# Designing a minibinder against a phage single-stranded DNA-binding protein

The target is a single-stranded DNA-binding protein from an uncultured Caudovirales phage.

Target sequence: MAFKFNPNAAEDRKYVSKAGTYTATVQASKQDYLPPRADLYARITFVTSEGETVFGDLFAKPDKNGGHERLEQFLAATASDEEIKEYVAGGELEVDESFLERILARAKGRTLKVRVTERKYTKKDGTEGVAYQASFFTRLPGGPAANPF

Starting binder sequence: HSLTEEERLQREIRRIIAMMRRKFGEDAEVDARKLEKRLEEVAGDKEALEELLDTVLEVFKEAHFRSLQ

Here is the predicted structure of the unmutated complex.
Amino acid sequence: MAFKFNPNAAEDRKYVSKAGTYTATVQASKQDYLPPRADLYARITFVTSEGETVFGDLFAKPDKNGGHERLEQFLAATASDEEIKEYVAGGELEVDESFLERILARAKGRTLKVRVTERKYTKKDGTEGVAYQASFFTRLPGGPAANPF
Amino acid sequence: HSLTEEERLQREIRRIIAMMRRKFGEDAEVDARKLEKRLEEVAGDKEALEELLDTVLEVFKEAHFRSLQ
Repeated sequence: MAFKFNPNAAEDRKYVSKAGTYTATVQASKQDYLPPRADLYARITFVTSEGETVFGDLFAKPDKNGGHERLEQFLAATASDEEIKEYVAGGELEVDESFLERILARAKGRTLKVRVTERKYTKKDGTEGVAYQASFFTRLPGGPAANPF
Repeated sequence: HSLTEEERLQREIRRIIAMMRRKFGEDAEVDARKLEKRLEEVAGDKEALEELLDTVLEVFKEAHFRSLQ
């Protein structure tokens, strides 16, 4: 299969630049370890219905409340009814590399609602910068669309 | 040779700030200076040091993710 090379593909990518709720598809994911403590996480690439990109992160360690709120939201948003039954039937879920790999492989190509939040930071010149991230996840009314491909 | 909990927290915070400077260079310098100033202000207050450690880790995370883009 042939393709048309686009030398500007990285420069042509549009990123979400406004906080709000979007319908988005899981395009890709990558696991890594966050320094300085090597916390396991997965970075998810979302593409909105308008073609904009935003990232979200799922951490293996518990959140400040001792739970896994973001992970549970993501699972509920992206899992089929059968997969939900599987997670419930398994009791306690061990969140490790294998688990994150499995849930993200399942989620690829599926759609959900993503709430994008604003995160402020200080730039090199001392002025305020803004980054956007997918921070909360909600199941679509009809459930996740399965990717048959 | 036993360090107090406050001394352990201070050392850990300094270590992470040093790592942030080493890893991110100029991109982290403004944040590193702010965190060092805050460390001086809260020295001897365990609860404030614990809160500062959380902040330092969050700032490190944000700098790390910016470096990947």

Every structure and binding outcome here is predicted by computer, and none is measured in the lab.

## 1. What do F60Q and K61V do in the binder's third helix?

Prediction: The pair comes out behind the starting design. The binder's Phe60 rests on the target's Pro35 and Pro36, and Lys61 lies against target Leu34 and Phe59. The mutant cannot be placed reliably. Either a polar group beside the prolines or a shorter reach at 61 could be responsible.

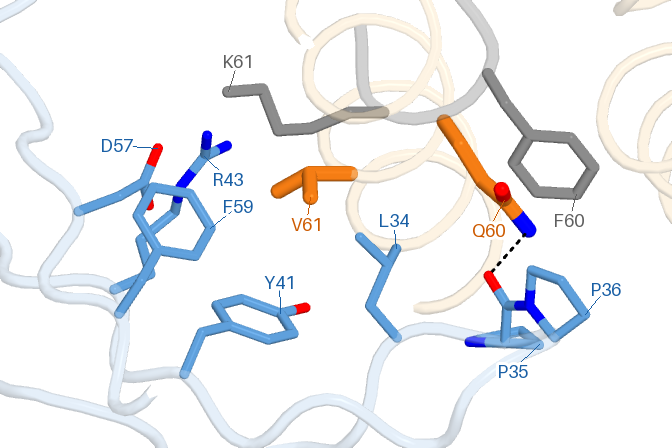
F60Q and K61V near target Leu34, Pro35, Pro36 and Phe59, with old side chains in gray, new ones in orange and target residues in blue. Throughout, dashed lines are the polar contacts of just the one model drawn; the description keeps to bonds found in a majority of the models.

## 2. How does R66G fare in the same helix?

Prediction: R66G falls behind, with no dependable placement on the target. Glycine removes the side chain that leans on target Tyr121 and also tends to loosen helices, so either effect may matter.

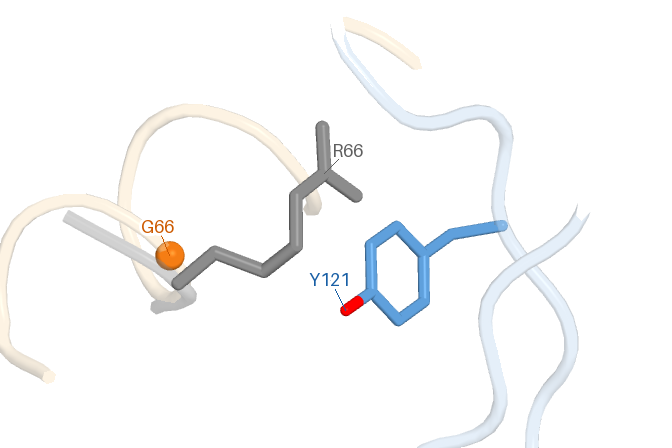
R66G beside target Tyr121.

## 3. What happens with L57V?

Prediction: This mutant comes out behind too. The binder's Leu57 touches target Pro36 and Arg37, and with valine the binding position becomes uncertain. A shorter side chain, less comfortable in a helix, may cover that loop poorly.

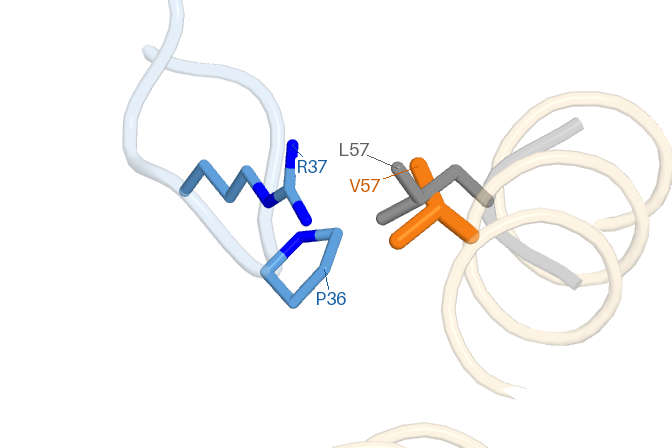
L57V beside target Pro36 and Arg37.

## 4. What about F65Y and Q69I at the binder's C-terminal end?

Prediction: Together they finish behind the starting design. The binder's Phe65 sits among target Leu34, Tyr41, Arg43, Asp57 and Phe59, while Gln69 meets target Phe55. Tyrosine's hydroxyl might crowd that site, but the modelled complex is too uncertain to blame either mutation.

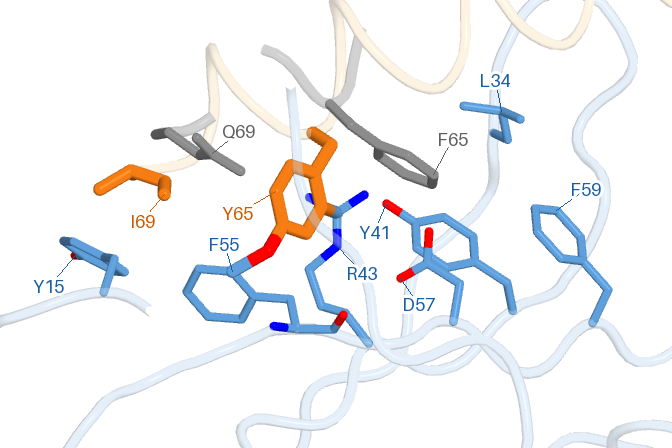
F65Y and Q69I with target residues including Tyr41, Arg43, Phe55 and Asp57.

## 5. Where do V30I and E62Q leave the design?

Prediction: The pair comes out ahead and becomes the running best. In the binder's second helix, the larger Ile30 keeps valine's contact with target Thr122 and also reaches Lys124. In the third, Gln62 replaces glutamate's salt bridge to target Arg119 with a hydrogen bond. Either change could account for the gain.

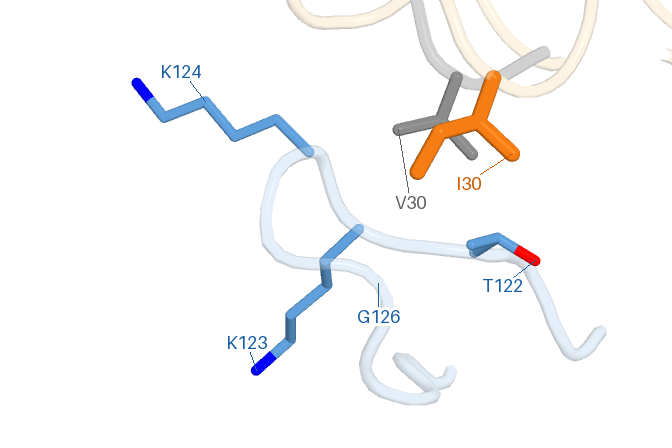
V30I near target Thr122 and Lys124.

## 6. What is the effect of I16D with F65L?

Prediction: This design comes out far ahead, and both mutations carry forward. In the first helix, Asp16 trades isoleucine's contact with target Pro36 for a salt bridge to Arg37. Leu65 touches target Tyr41 and Asp57 and makes a backbone hydrogen bond with Arg43, giving up Leu34 and Phe59.

Nearby, the binder's His64 shifts from target Leu34 to Tyr41, and its Leu68 meets target Arg43. Charge pairing and a better-seated helix may both help, though this trial cannot separate them.

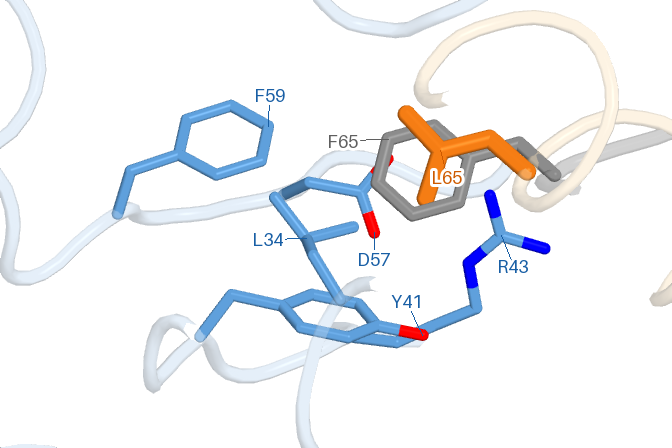
F65L among target Leu34, Tyr41, Arg43, Asp57 and Phe59.

## 7. How do D27E and Q62E compare with the running best?

Prediction: They come out behind. The longer Glu27, in the second helix, makes fuller contact with target Lys124. Glu62 regains its salt bridge to target Arg119, but the binder's Glu58 loses its own. The two glutamates may compete for one arginine, although D27E could also contribute.

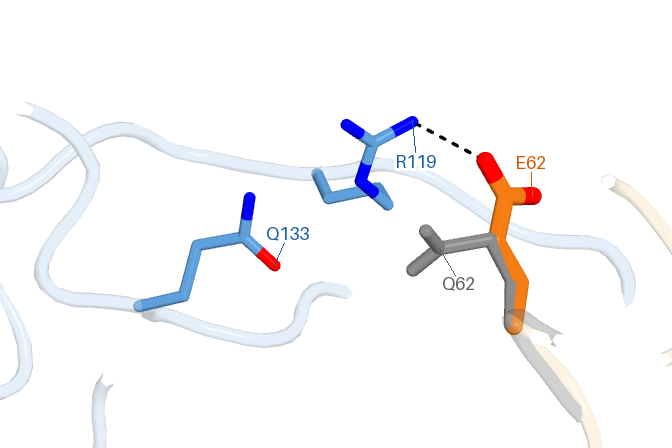
Q62E beside target Arg119 and Gln133.

## 8. What follows from R15T and L57F?

Prediction: The design drops far behind and has no reliable placement. Threonine removes a first-helix positive charge close to target Arg37, which ought to ease repulsion. Suspicion therefore falls on Phe57, whose ring may not fit where leucine meets target Pro36.

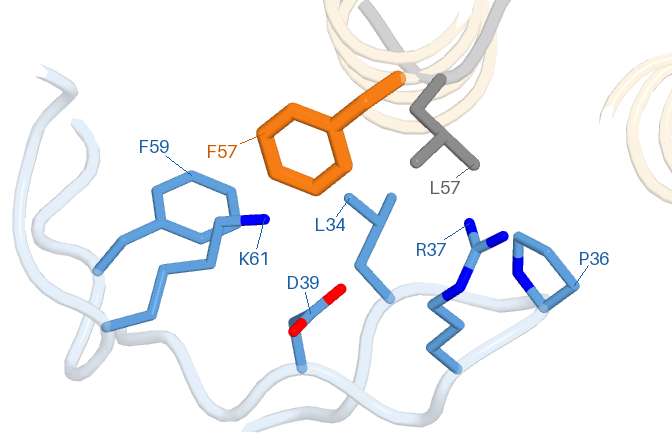
L57F near target Leu34, Pro36 and Arg37.

## 9. What does F60I do?

Prediction: F60I comes out ahead, giving a new running best. Isoleucine keeps phenylalanine's contacts with target Pro35 and Pro36, and the binder's Met19 now reaches Pro35 too. A smaller hydrophobic side chain may let the prolines settle more snugly between the helices.

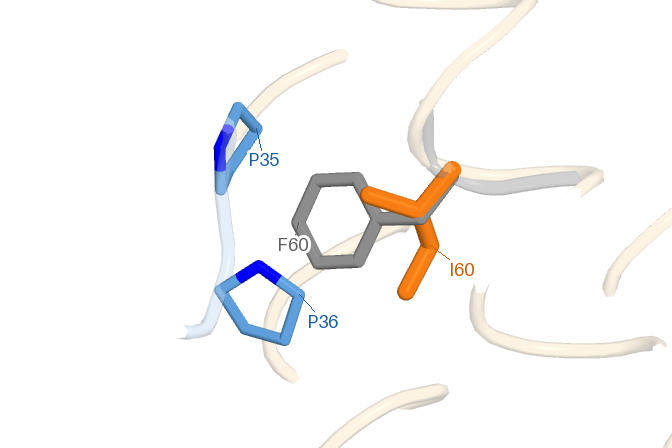
F60I against target Pro35 and Pro36.

## 10. How do D16F and Q69A perform?

Prediction: The pair lands behind the running best. Phe16 lies against target Pro36 and Arg37 but cannot form aspartate's salt bridge. Ala69 only grazes target Phe55, where glutamine made fuller contact, and the binder's Met19 leaves target Pro35. Any of these losses could matter.

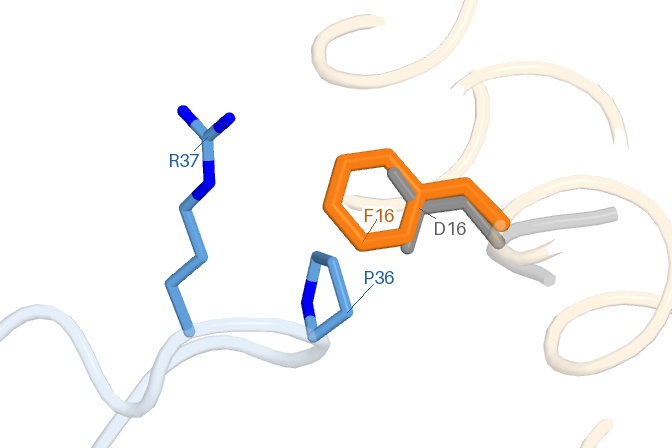
D16F beside target Pro36 and Arg37.

## 11. What does the charge reversal D27K bring?

Prediction: It comes out about level, so Asp27 stays. Both side chains merely brush target Thr122 and Lys124, which probably explains why charge matters little here.

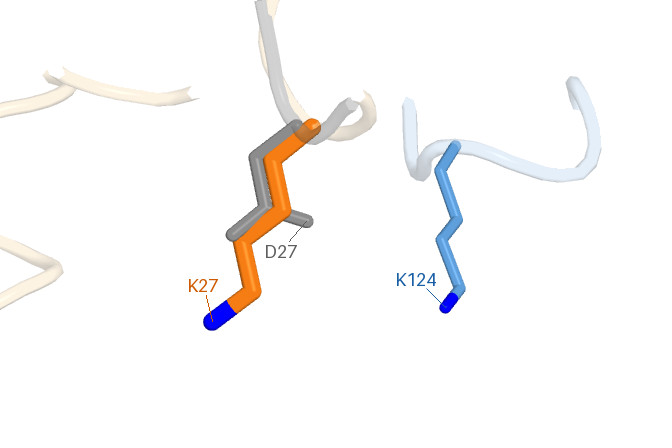
D27K near target Lys124.

## 12. What comes of D16H and Q62F?

Prediction: These two come out behind. His16 touches target Pro36 in place of the salt bridge to Arg37. Phe62 still lies along target Arg119 but cannot make glutamine's hydrogen bonds to it and to target Gln133. The binder's Glu58 also loses its salt bridge to Arg119. Nonpolar contact seems a poor substitute for these polar pairings.

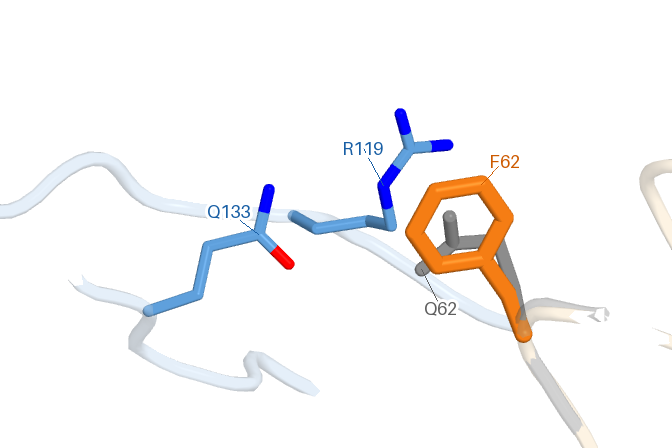
Q62F beside target Arg119 and Gln133.

## 13. What if D16N accompanies R66G?

Prediction: The combination comes out far behind. Asparagine resembles aspartate without the charge, and Asn16 loses the salt bridge to target Arg37, only skimming Pro36. Gly66 gives up target Tyr121 and Ala131. R66G alone was a setback in trial 2, so the missing charge need not explain the whole drop.

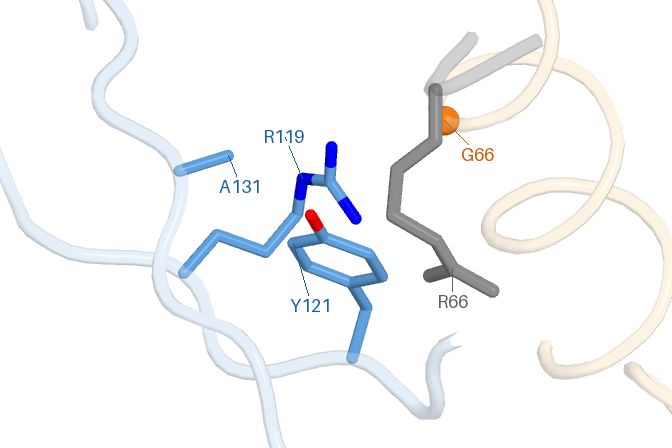
R66G near target Arg119, Tyr121 and Ala131.

## 14. How does M19F play out in the first helix?

Prediction: Neither version pulls ahead, and Met19 stays. Both side chains rest on target Pro35 and Pro36, suggesting that this position accepts hydrophobic groups of different shapes.

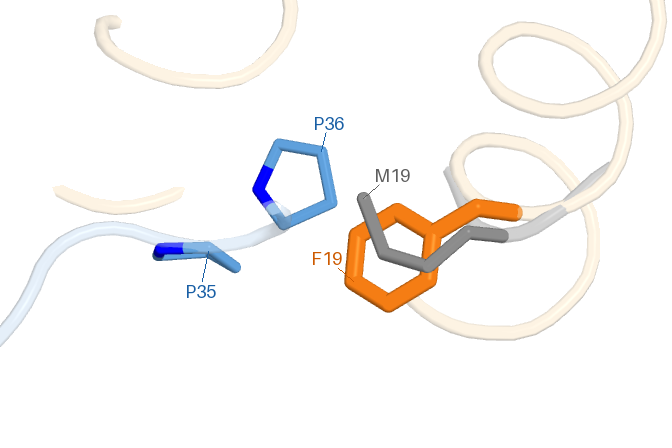
M19F against target Pro35 and Pro36.

## 15. What does R15E change?

Prediction: The result is roughly a tie, and Arg15 remains. Glutamate removes the like charge near target Arg37 but finds no lasting partner on the target. The apparent repulsion probably costs little.

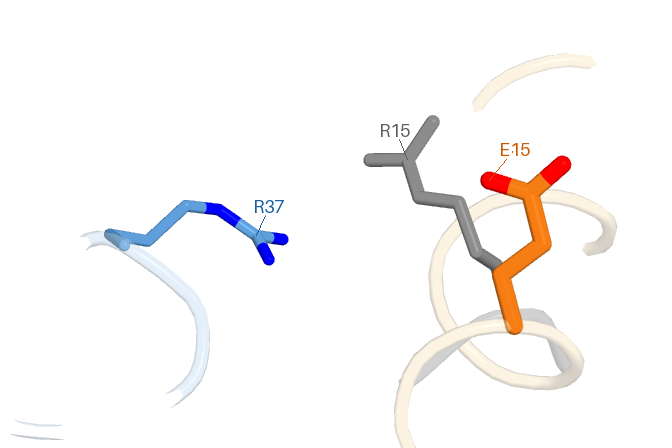
R15E near target Arg37.

## 16. Where does D16A with M19E land?

Prediction: Far behind the running best. Ala16 loses the salt bridge to target Arg37 and makes no steady contact. Glu19 scarcely reaches target Pro36, whereas methionine covered both prolines. The binder seems to lose its electrostatic and hydrophobic holds on this loop at once.

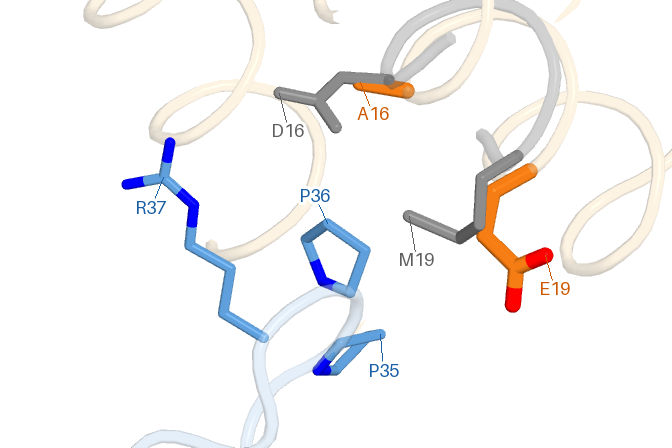
D16A and M19E near target Pro35, Pro36 and Arg37.

## 17. How does the third helix respond to K61V and L68Y?

Prediction: This mutant also finishes far behind. Tyr68 keeps leucine's contact with target Arg43 and adds a hydrogen bond to Asp32. Val61, however, loses target Phe59 and only grazes Leu34 and Pro35. Lysine's long hydrocarbon stretch may be what counts, consistent with trial 1, although K61V is never tested alone.

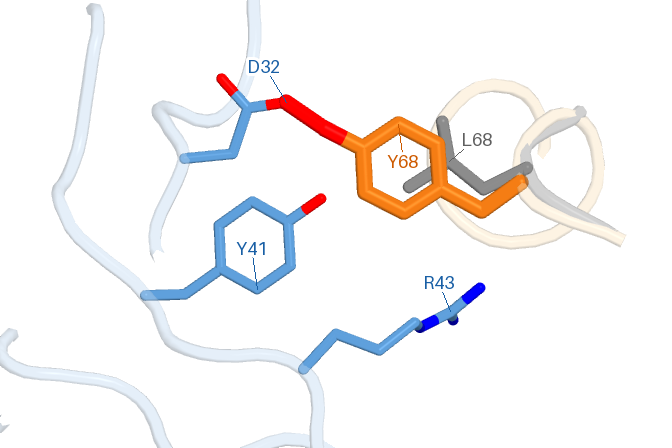
L68Y near target Asp32, Tyr41 and Arg43.

## 18. What do L57Y and I60V do together?

Prediction: They come out far behind, with no trustworthy placement. The binder's Leu57 and Ile60 both touch target Pro36, and Ile60 also covers Pro35. Tyrosine may crowd the loop while valine leaves a gap, but their effects cannot be separated.

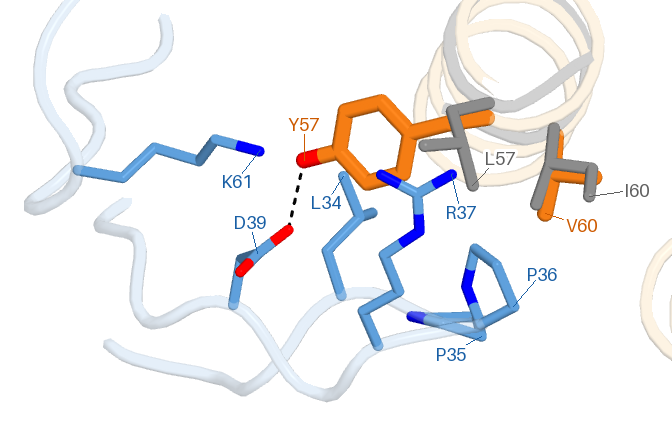
L57Y and I60V near target Pro35, Pro36 and Arg37.

## What does this target want from a binder?

The best design overall comes from trial 9 and carries I16D, V30I, F60I, E62Q and F65L. It comes out far ahead of the start in the prediction, with a confidently modelled interface.

Final binder sequence: HSLTEEERLQREIRRDIAMMRRKFGEDAEIDARKLEKRLEEVAGDKEALEELLDTVLEVIKQAHLRSLQ

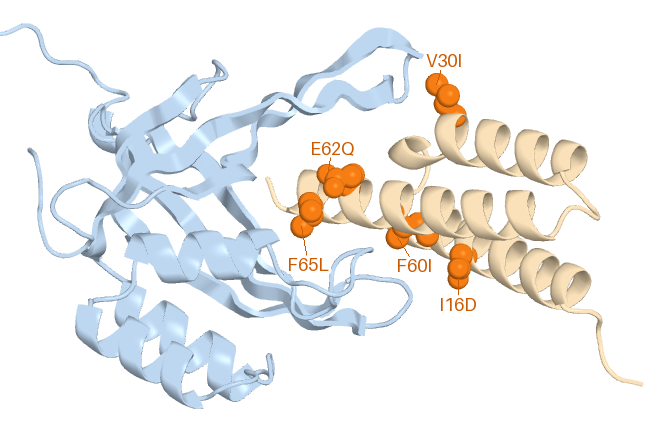
The final complex, with the target in pale blue, the binder in pale orange and side chains that differ from the start as orange spheres.

At the target's Pro35 and Pro36, the predictions favor well-fitted hydrophobic side chains: leucine at binder position 57, isoleucine at 60, and methionine or phenylalanine at 19. Beside these, they favor Asp16 pairing with target Arg37. Every design that replaces this aspartate falls behind, though each carries a second mutation.

Along the target's strands, the favored binder has a long Lys61 across target Leu34 and Phe59, Leu65 by target Tyr41 and Arg43, and Arg66 against target Tyr121. Its neutral, polar Gln62 hydrogen-bonds to target Arg119 and Gln133, while its Glu58 supplies the salt bridge to Arg119. The binder's Ile30 meets target Thr122, and its Gln69 meets Phe55. Of these choices, only Arg66 is tested on its own.

The predictions argue against valine at binder position 57 and glycine at 66. With less certainty, since the mutations come in pairs, they also disfavor aromatic rings at 57, glutamine or valine at 60, valine at 61 and glutamate at 19. Reversing the charge at the peripheral positions 15 and 27 makes little predicted difference.